# Reshaping a nanobody against a BrnT family toxin

The target was a BrnT family toxin from Alphaproteobacteria, possibly a single domain of it.

Target sequence: MFEWDEDKRQGNIAKHQIDLVIVDRFEFDTAFVRADTRSDYGEVRLTATGFIGDRLHVLIFTIREERRKLRVISLRKANKKEIKRYVDEI

Starting nanobody: ELQLVESGGGLVQAGGSLTVSCAASGRIASMLLSGWSRQAPGKERELVAGILRNGLTFYADTVKGRFTISRDNAKNTLYLQMNSLKPEDTAMYYCAAIRIGPGATVDDYWGQGTQVTVSG

Predicted structure:
């Protein structure tokens, strides 16, 4: 189960016009995932490019070592460059 | 359901090398992320290295260049090769894996740990 701060949820709606609640529909099985090790102790930041419905999205989330939940940072539609990268990598 | 069992820990002198292994009871390659975390006495647990489902690897800055994670999918085994070991690497090393299942369910699996002690 994913979690988020309410401030993050409202910020994502304002910035990207996407409510974080739809992350439950994100298709991880076919997603392309990258890692960023800039996160502080016990946290790993991941970027996943994958489908919600028929549209590619970019999900940024973190893994907390002491929790079983993934924390959503942002969710937005993929841009043209990201779509091309996804197609080239699959 | 998935069981993870670490082995290969022990005592090693500073500057030395050691490989720890993690045997999985199931398909480790299907995990979103699998890898190694460590916890030194009195410290919080920290991520050391990970390997994604697609084979991409990543490392904590404190071990980058010295540690190498690998995965043998046929044996369902993760490895952590540790070179140029320092006393600061002394910790209990845990194997862990994360699977995301239907309906975005998150399963988080942990082993019991294997002790690595670096003297000198």
């Amino acid at each position: 189960m994913f979690e988020w701060d309410e401030d993050k949820r409202q910020g994502n709606i304002a910035k990207h016009q996407i409510d974080l609640v739809i992350v439950d529909r994100f298709e991880f099985d076919t997603a392309f995932v990258r890692a960023d090790t800039r996160s502080d102790y016990g946290e790993v930041r991941l970027t996943a490019t994958g489908f919600i419905g028929d549209r590619l999205h970019v999900l940024i989330f973190t893994i907390r070592e002491e929790r079983r939940k993934l924390r959503v940072i942002s969710l937005r539609k993929a841009n043209k460059k990201e779509i091309k990268r996804y197609v080239d990598e699959i | 359901e998935l069981q993870l069992v670490e082995s290969g820990g022990g005592l090693v002198q500073a500057g030395g090398s050691l490989t720890v292994s993690c045997a999985a009871s199931g398909r480790i390659a299907s995990m979103l992320l699998s890898g190694w975390s460590r916890q030194a006495p009195g410290k919080e647990r920290e991520l050391v290295a990970g390997i994604l489902r697609n084979g991409l690897t990543f490392y904590a800055d404190t071990v980058k260049g010295r540690f190498t994670i690998s995965r043998d999918n046929a044996k369902n085994t993760l490895y952590l090769q540790m070179n140029s070991l320092k006393p600061e690497d002394t910790a209990m090393y845990y194997c862990a894996a994360i699977r995301i299942g239907p309906g975005a369910t998150v399963d988080d699996y942990w082993g019991q740990g294997t002790q690595v002690t670096v003297s000198g």

The site combined strand residues of the target (V33, R34, A35, L70) with its loops, including F28 and the charged stretch following I63. Numbering is sequential along each chain, not an antibody scheme, and residues belong to the binder unless marked as the target's. All structures and binding changes were computed from modelled interfaces, not measured. Each variant was built on, and compared with, the best design so far, called the working design.

## L33->M, A104->V, D108->E

L33->M, A104->V and D108->E appeared detrimental to predicted binding. A104 had rested on target F2 and D24, and D108 on target R68. The variant could not be placed reliably, leaving the cause unknown.

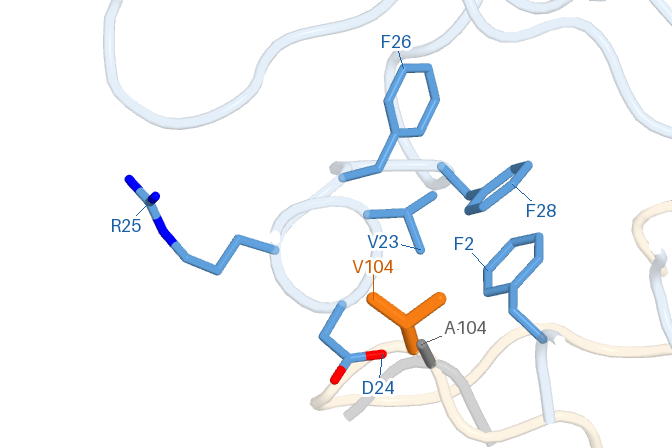
A104->V near target F2 and D24, with the old side chain gray, the new one orange and target residues blue. Dashes in these pictures mark polar contacts in a single prediction; a bond that most other predictions lack is treated as absent in the text.

## L52->I, N54->L

Under L52->I and N54->L, predicted affinity moved downward. In CDR2, L52 had lain against target V33 and R34, while N54 only grazed the target. No dependable structure emerged to explain the loss.

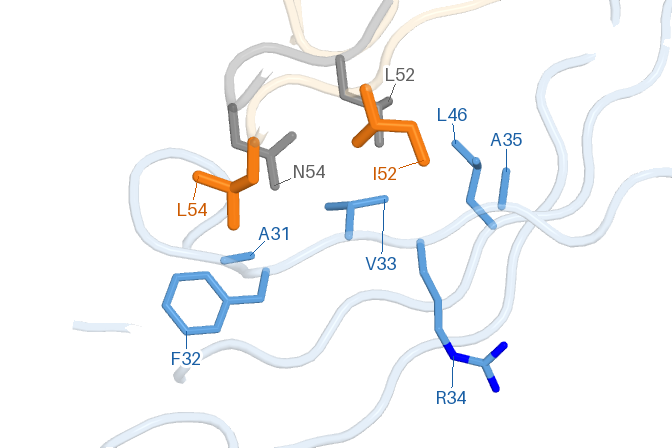
L52->I and N54->L beside target F32, V33 and R34.

## L33->S, F58->Y, I98->V, D108->S

For L33->S, F58->Y, I98->V and D108->S, the computed verdict was an impaired binder. F58 had covered target A35, T37 and V44, and I98 had met target I63. Added polarity and smaller side chains may have weakened packing, but the new arrangement was uncertain.

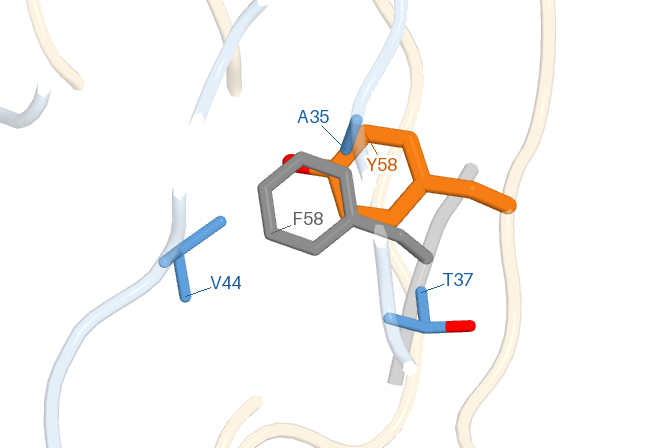
F58->Y against target A35, T37 and V44.

## N54->M, T105->V, V106->E

With N54->M, T105->V and V106->E, the nanobody was predicted to bind more loosely. V106 in CDR3 had contacted target M1 and L70. Those nonpolar neighbours would plausibly disfavor a carboxylate, although no trustworthy pose confirmed this.

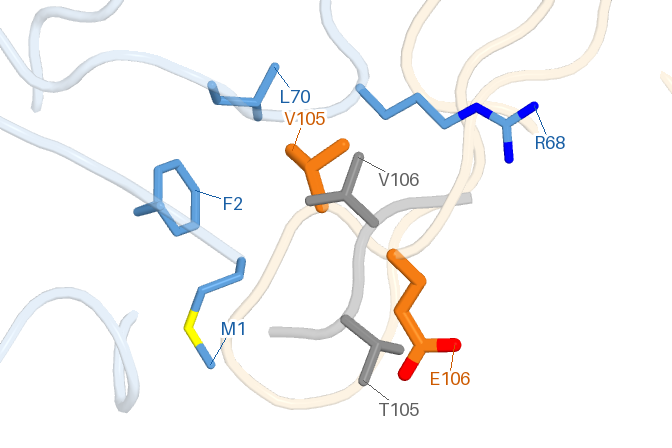
V106->E and T105->V, overlaid on the earlier design's pose, near target M1 and L70.

## L52->V, R53->Y, I100->M

L52->V, R53->Y and I100->M appeared harmful to modelled binding. R53 had hydrogen-bonded to the backbone of target F28 and D29, and I100 had leaned on target F28 and L70. Whether these contacts survived was unresolved.

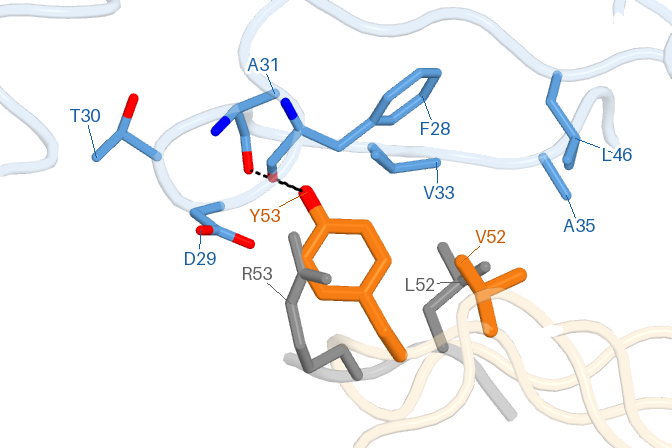
R53->Y and L52->V near target F28, D29 and V33.

## L52->F, R53->G, I98->F, D108->S

Under L52->F, R53->G, I98->F and D108->S, predicted affinity hardly moved. F52 additionally reached target L46, and F98 target E65. However, G53 gave up arginine's hydrogen bonds and S108 left target R68. Gains and losses may have cancelled, and the edits were not kept.

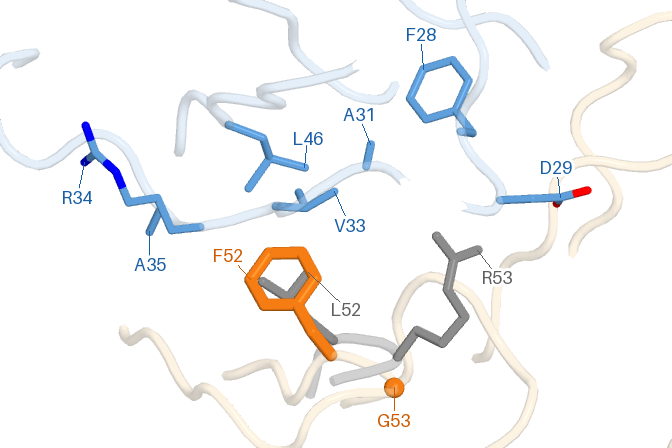
L52->F and R53->G near target F28, V33 and L46.

## F58->Y, T105->E

The prediction for F58->Y with T105->E was an impaired binder. T105 had only brushed target M1, whereas F58 sat on a largely nonpolar patch where burying a hydroxyl could be costly. No reliable structure was available to check this.

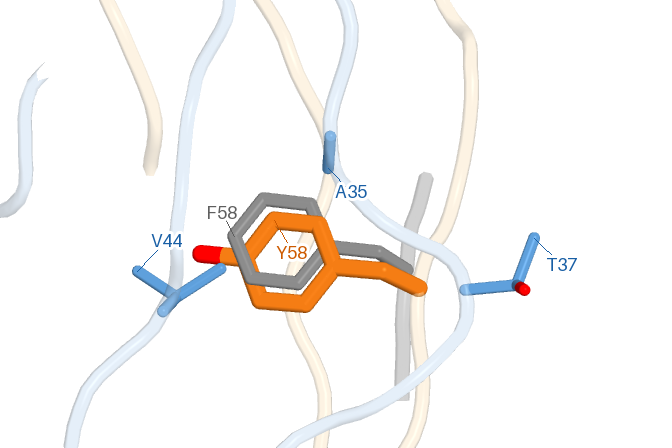
F58->Y beside target A35, T37 and V44.

## L33->F, F58->I, T105->Q

Once L33->F, F58->I and T105->Q were introduced, binding was expected to loosen. Of the original residues, only F58 had made substantial contact. Isoleucine perhaps could not replace its flat ring, though the variant's placement was unclear.

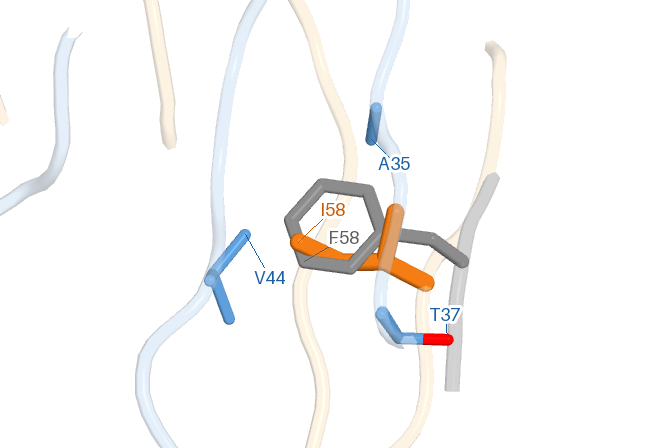
F58->I facing target A35, T37 and V44.

## F58->V, T105->F

F58->V with T105->F appeared detrimental to computed binding. The pose was again uncertain, but valine may have been too short to span target A35, T37 and V44. The starting nanobody remained the working design.

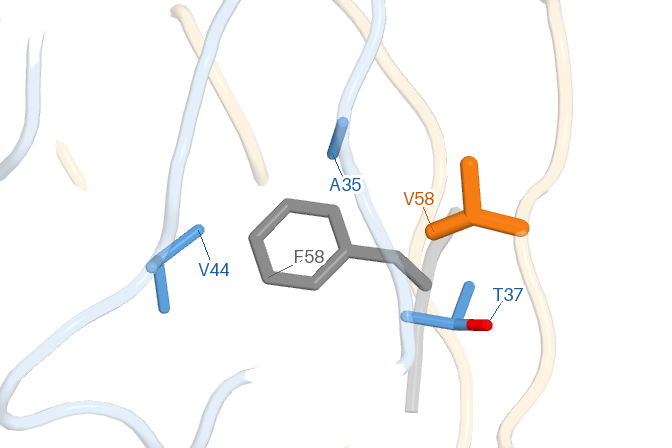
F58->V near target A35, T37 and V44.

## L32->I, N54->D, L56->W, D108->V

Under L32->I, N54->D, L56->W and D108->V, predicted affinity moved upward. Formerly marginal CDR2 positions now engaged the strand: D54 formed a salt bridge with target R34, and W56 lay against target R34 and A35. Arginine pairs well with both carboxylates and aromatic rings, which may explain the gain.

I32 eased away from target V33, position 108 moved from target R68 to E65, and A104 gained a backbone hydrogen bond with target M1. All four edits were carried forward.

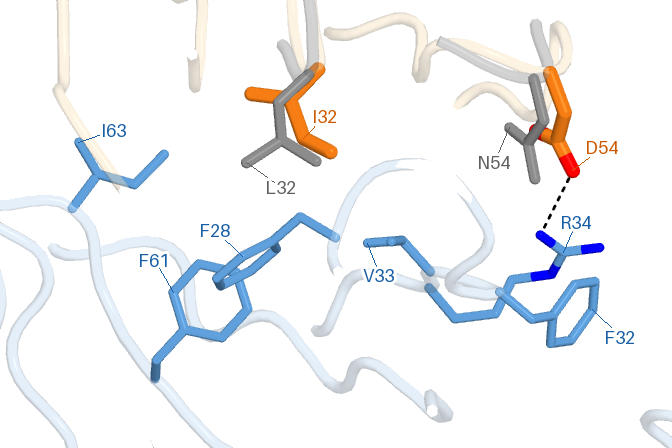
L32->I and N54->D near target V33, R34 and I63.

## I32->M, D54->E, F58->G, Y59->L

For I32->M, D54->E, F58->G and Y59->L, the modelled verdict was a weaker binder. M32 and E54 both engaged target V33, but the salt bridge disappeared, W56 left target R34, and G58 made no lasting contact. Keeping the negative charge had not preserved the bridge in this setting.

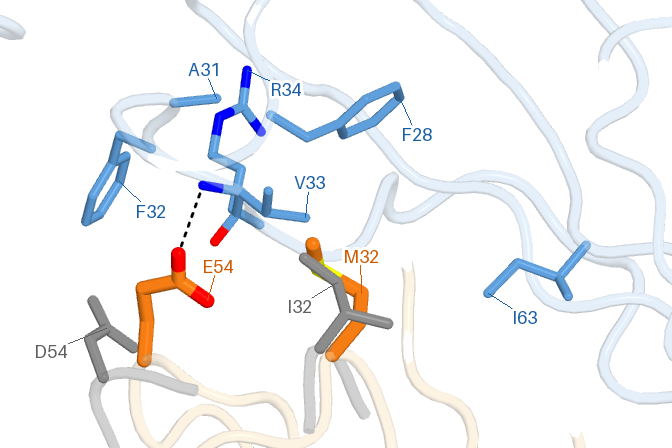
D54->E and I32->M near target F32, V33 and R34.

## R53->G, W56->L, I98->F, R99->S

R53->G, W56->L, I98->F and R99->S appeared severely detrimental to predicted binding. They removed the arginine bonded to target F28 and the ring covering target R34, and no credible pose resulted. G53 and F98 had been tolerated together earlier, so the other edits or the changed background probably mattered.

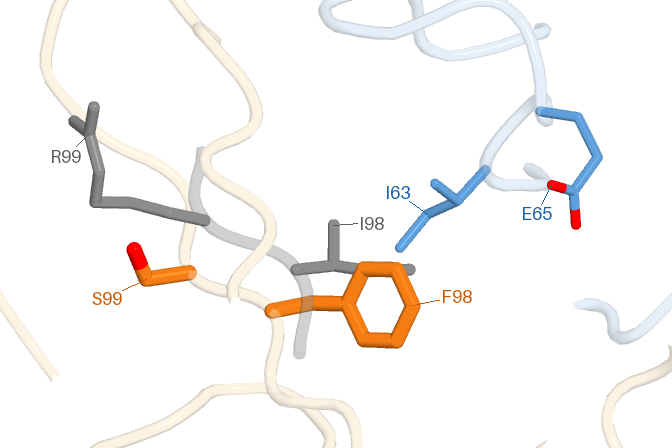
I98->F and R99->S near target I63 and E65.

## L33->M, I98->V, T105->G

Under L33->M, I98->V and T105->G, computed affinity rose. In CDR1, M33 reached target L46 where leucine had lacked a stable partner, while V98 retained target I63. G103 gained a backbone hydrogen bond with target M1, D107 a salt bridge with target R68, and W110 a hydrogen bond with target E65. Glycine's flexibility may have helped CDR3 settle. All three edits entered the working design.

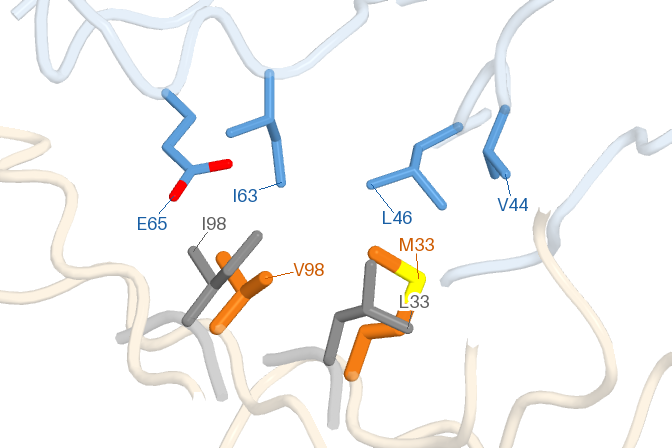
I98->V and L33->M near target L46 and I63.

## Y59->H, V98->F

For Y59->H with V98->F, the prediction was a greatly impaired binder. Y59 had merely skimmed target T37, while V98 sat against target I63. A ring may have crowded this version of the interface, but the complex could not be modelled convincingly.

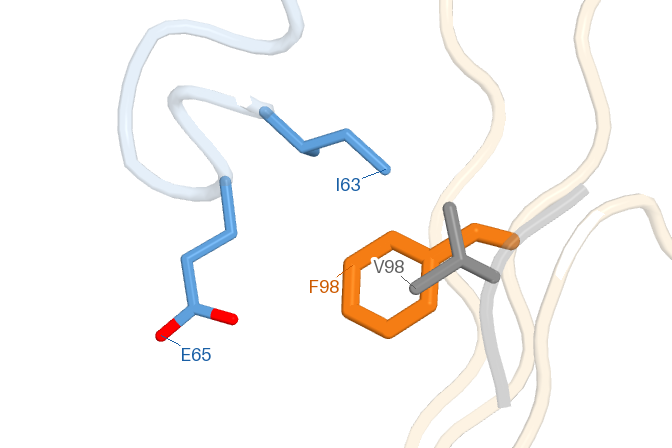
V98->F beside target I63 and E65.

## D54->R, W56->D, V98->W, A104->Q

With D54->R, W56->D, V98->W and A104->Q, the nanobody was predicted to bind far more loosely. Charge reversal removed the bridge to target R34, and D56 lost tryptophan's packing. W98 reached target E65 and Q104 bonded to target F26, but the backbone bonds to target M1 vanished.

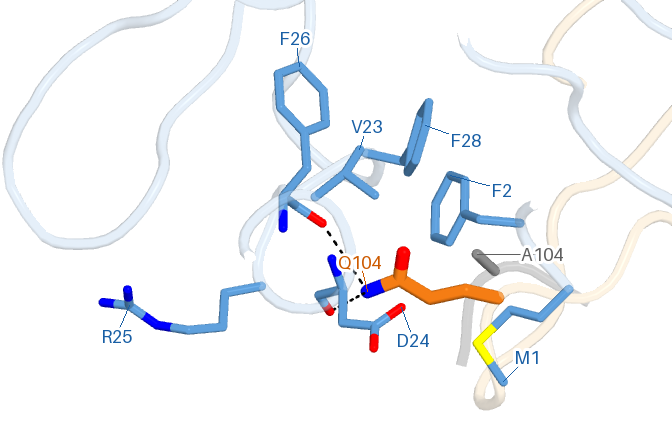
A104->Q near target M1, F2 and F26.

## L52->F, R53->F, F58->I, V106->W

L52->F, R53->F, F58->I and V106->W appeared highly damaging to modelled binding. V106 had nestled against target R68, K69 and L70, where tryptophan may not fit, and F53's ring could not donate arginine's hydrogen bonds. Without a settled pose, both explanations remained tentative.

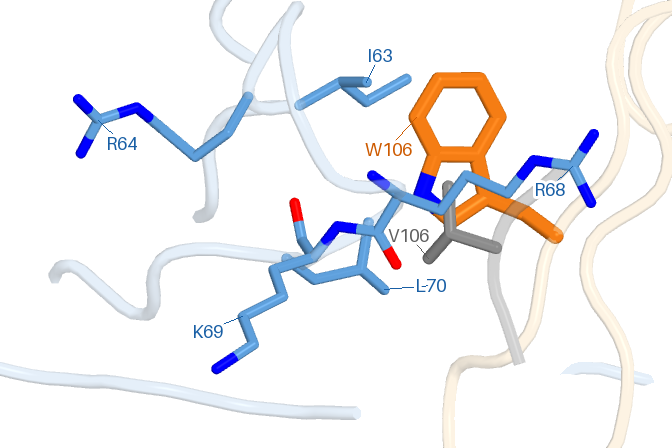
V106->W near target R68, K69 and L70.

## D54->N, D107->G

Under D54->N and D107->G, predicted affinity fell sharply. The salt bridges to target R34 and R68 disappeared, the nanobody shifted, and backbone bonds to target M1 were lost. Asparagine nearly matches aspartate in shape, suggesting that charge mattered, though neither edit was tested alone.

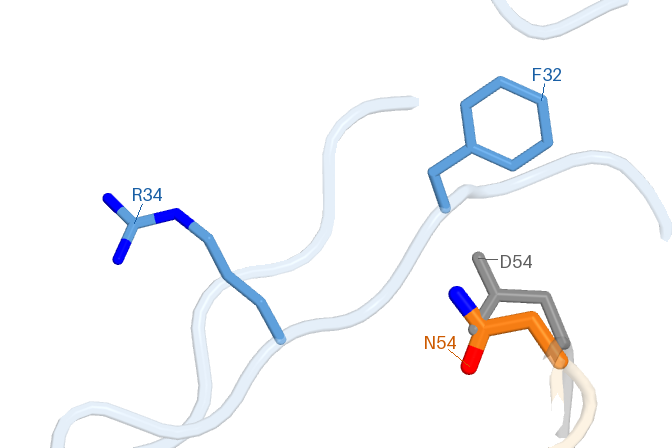
D54->N beside target F32 and R34.

## L52->A, P102->E

The computed verdict on L52->A with P102->E was a roughly equivalent binder. A52 only grazed target V33 and R34, and position 102 stayed unengaged. The nanobody shifted, losing some packing but bringing framework Q39 and R45 onto target E65, perhaps in compensation. Neither edit was kept.

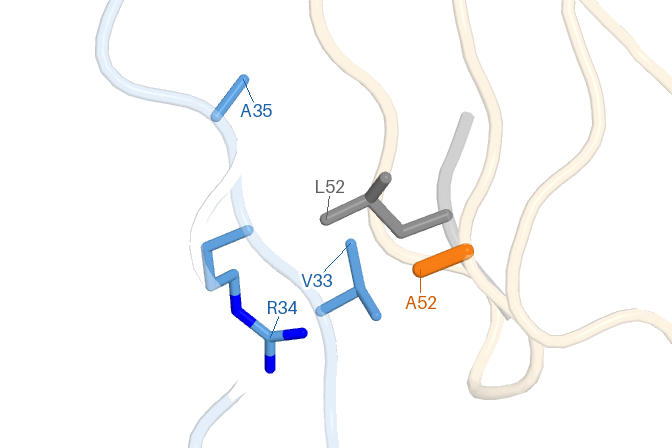
L52->A near target V33, R34 and A35.

## S30->D, M31->A

Once S30->D and M31->A were introduced, the nanobody was predicted to bind more tightly. Neither CDR1 position held the target before or after, so direct contacts did not explain this. The pose shifted: E1 formed a salt bridge with target R68, I32 reached target F28, and M33 met target I63, while V98 and I100 lost some earlier packing. Both edits were kept.

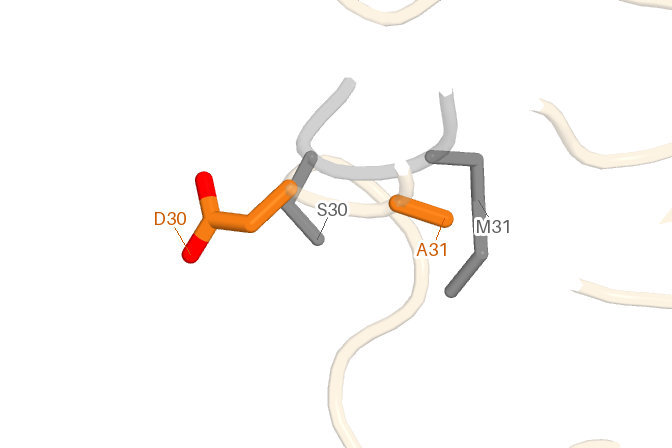
S30->D and M31->A, with no target residue near enough to draw.

## The resulting design

The best design, predicted to bind far better than the start, carried S30->D, M31->A, L32->I, L33->M, N54->D, L56->W, I98->V, T105->G and D108->V. Confidence in its modelled interface was moderate.

Final sequence: ELQLVESGGGLVQAGGSLTVSCAASGRIADAIMSGWSRQAPGKERELVAGILRDGWTFYADTVKGRFTISRDNAKNTLYLQMNSLKPEDTAMYYCAAVRIGPGAGVDVYWGQGTQVTVSG

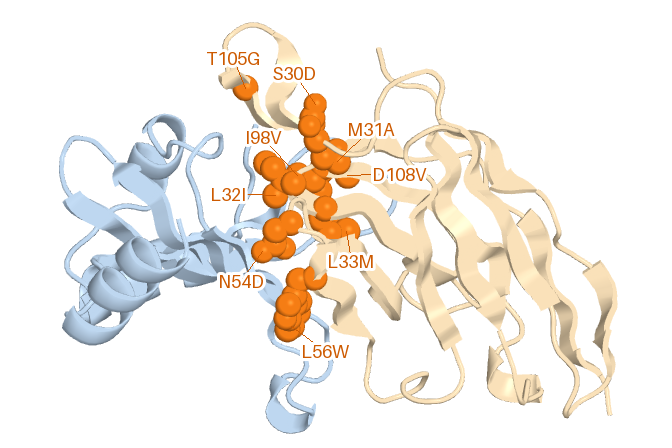
The final complex, with the target pale blue, the binder pale orange and side chains changed from the start as orange spheres.

## What this target wants from a binder

Along the target's strand, the predictions favored aspartate at 54 and tryptophan at 56 around target R34, with F58 covering target A35, T37, V44 and L46. R53 supplied hydrogen bonds to the target's backbone, though it and L52 were replaceable in some combinations.

Elsewhere they favored aliphatic side chains: I32 and I100 on target F28, M33 on target L46 and I63, and compact valines at 98, 106 and 108 around target L70. Framework E1, R45 and W110 met the target's charged loop through salt bridges and hydrogen bonds.

The predictions argued against replacing F58 or D54, placing charge or bulk at 106, and putting aromatic rings at 98, which at best broke even. Because edits always came in groups, these preferences remained inferences from combinations.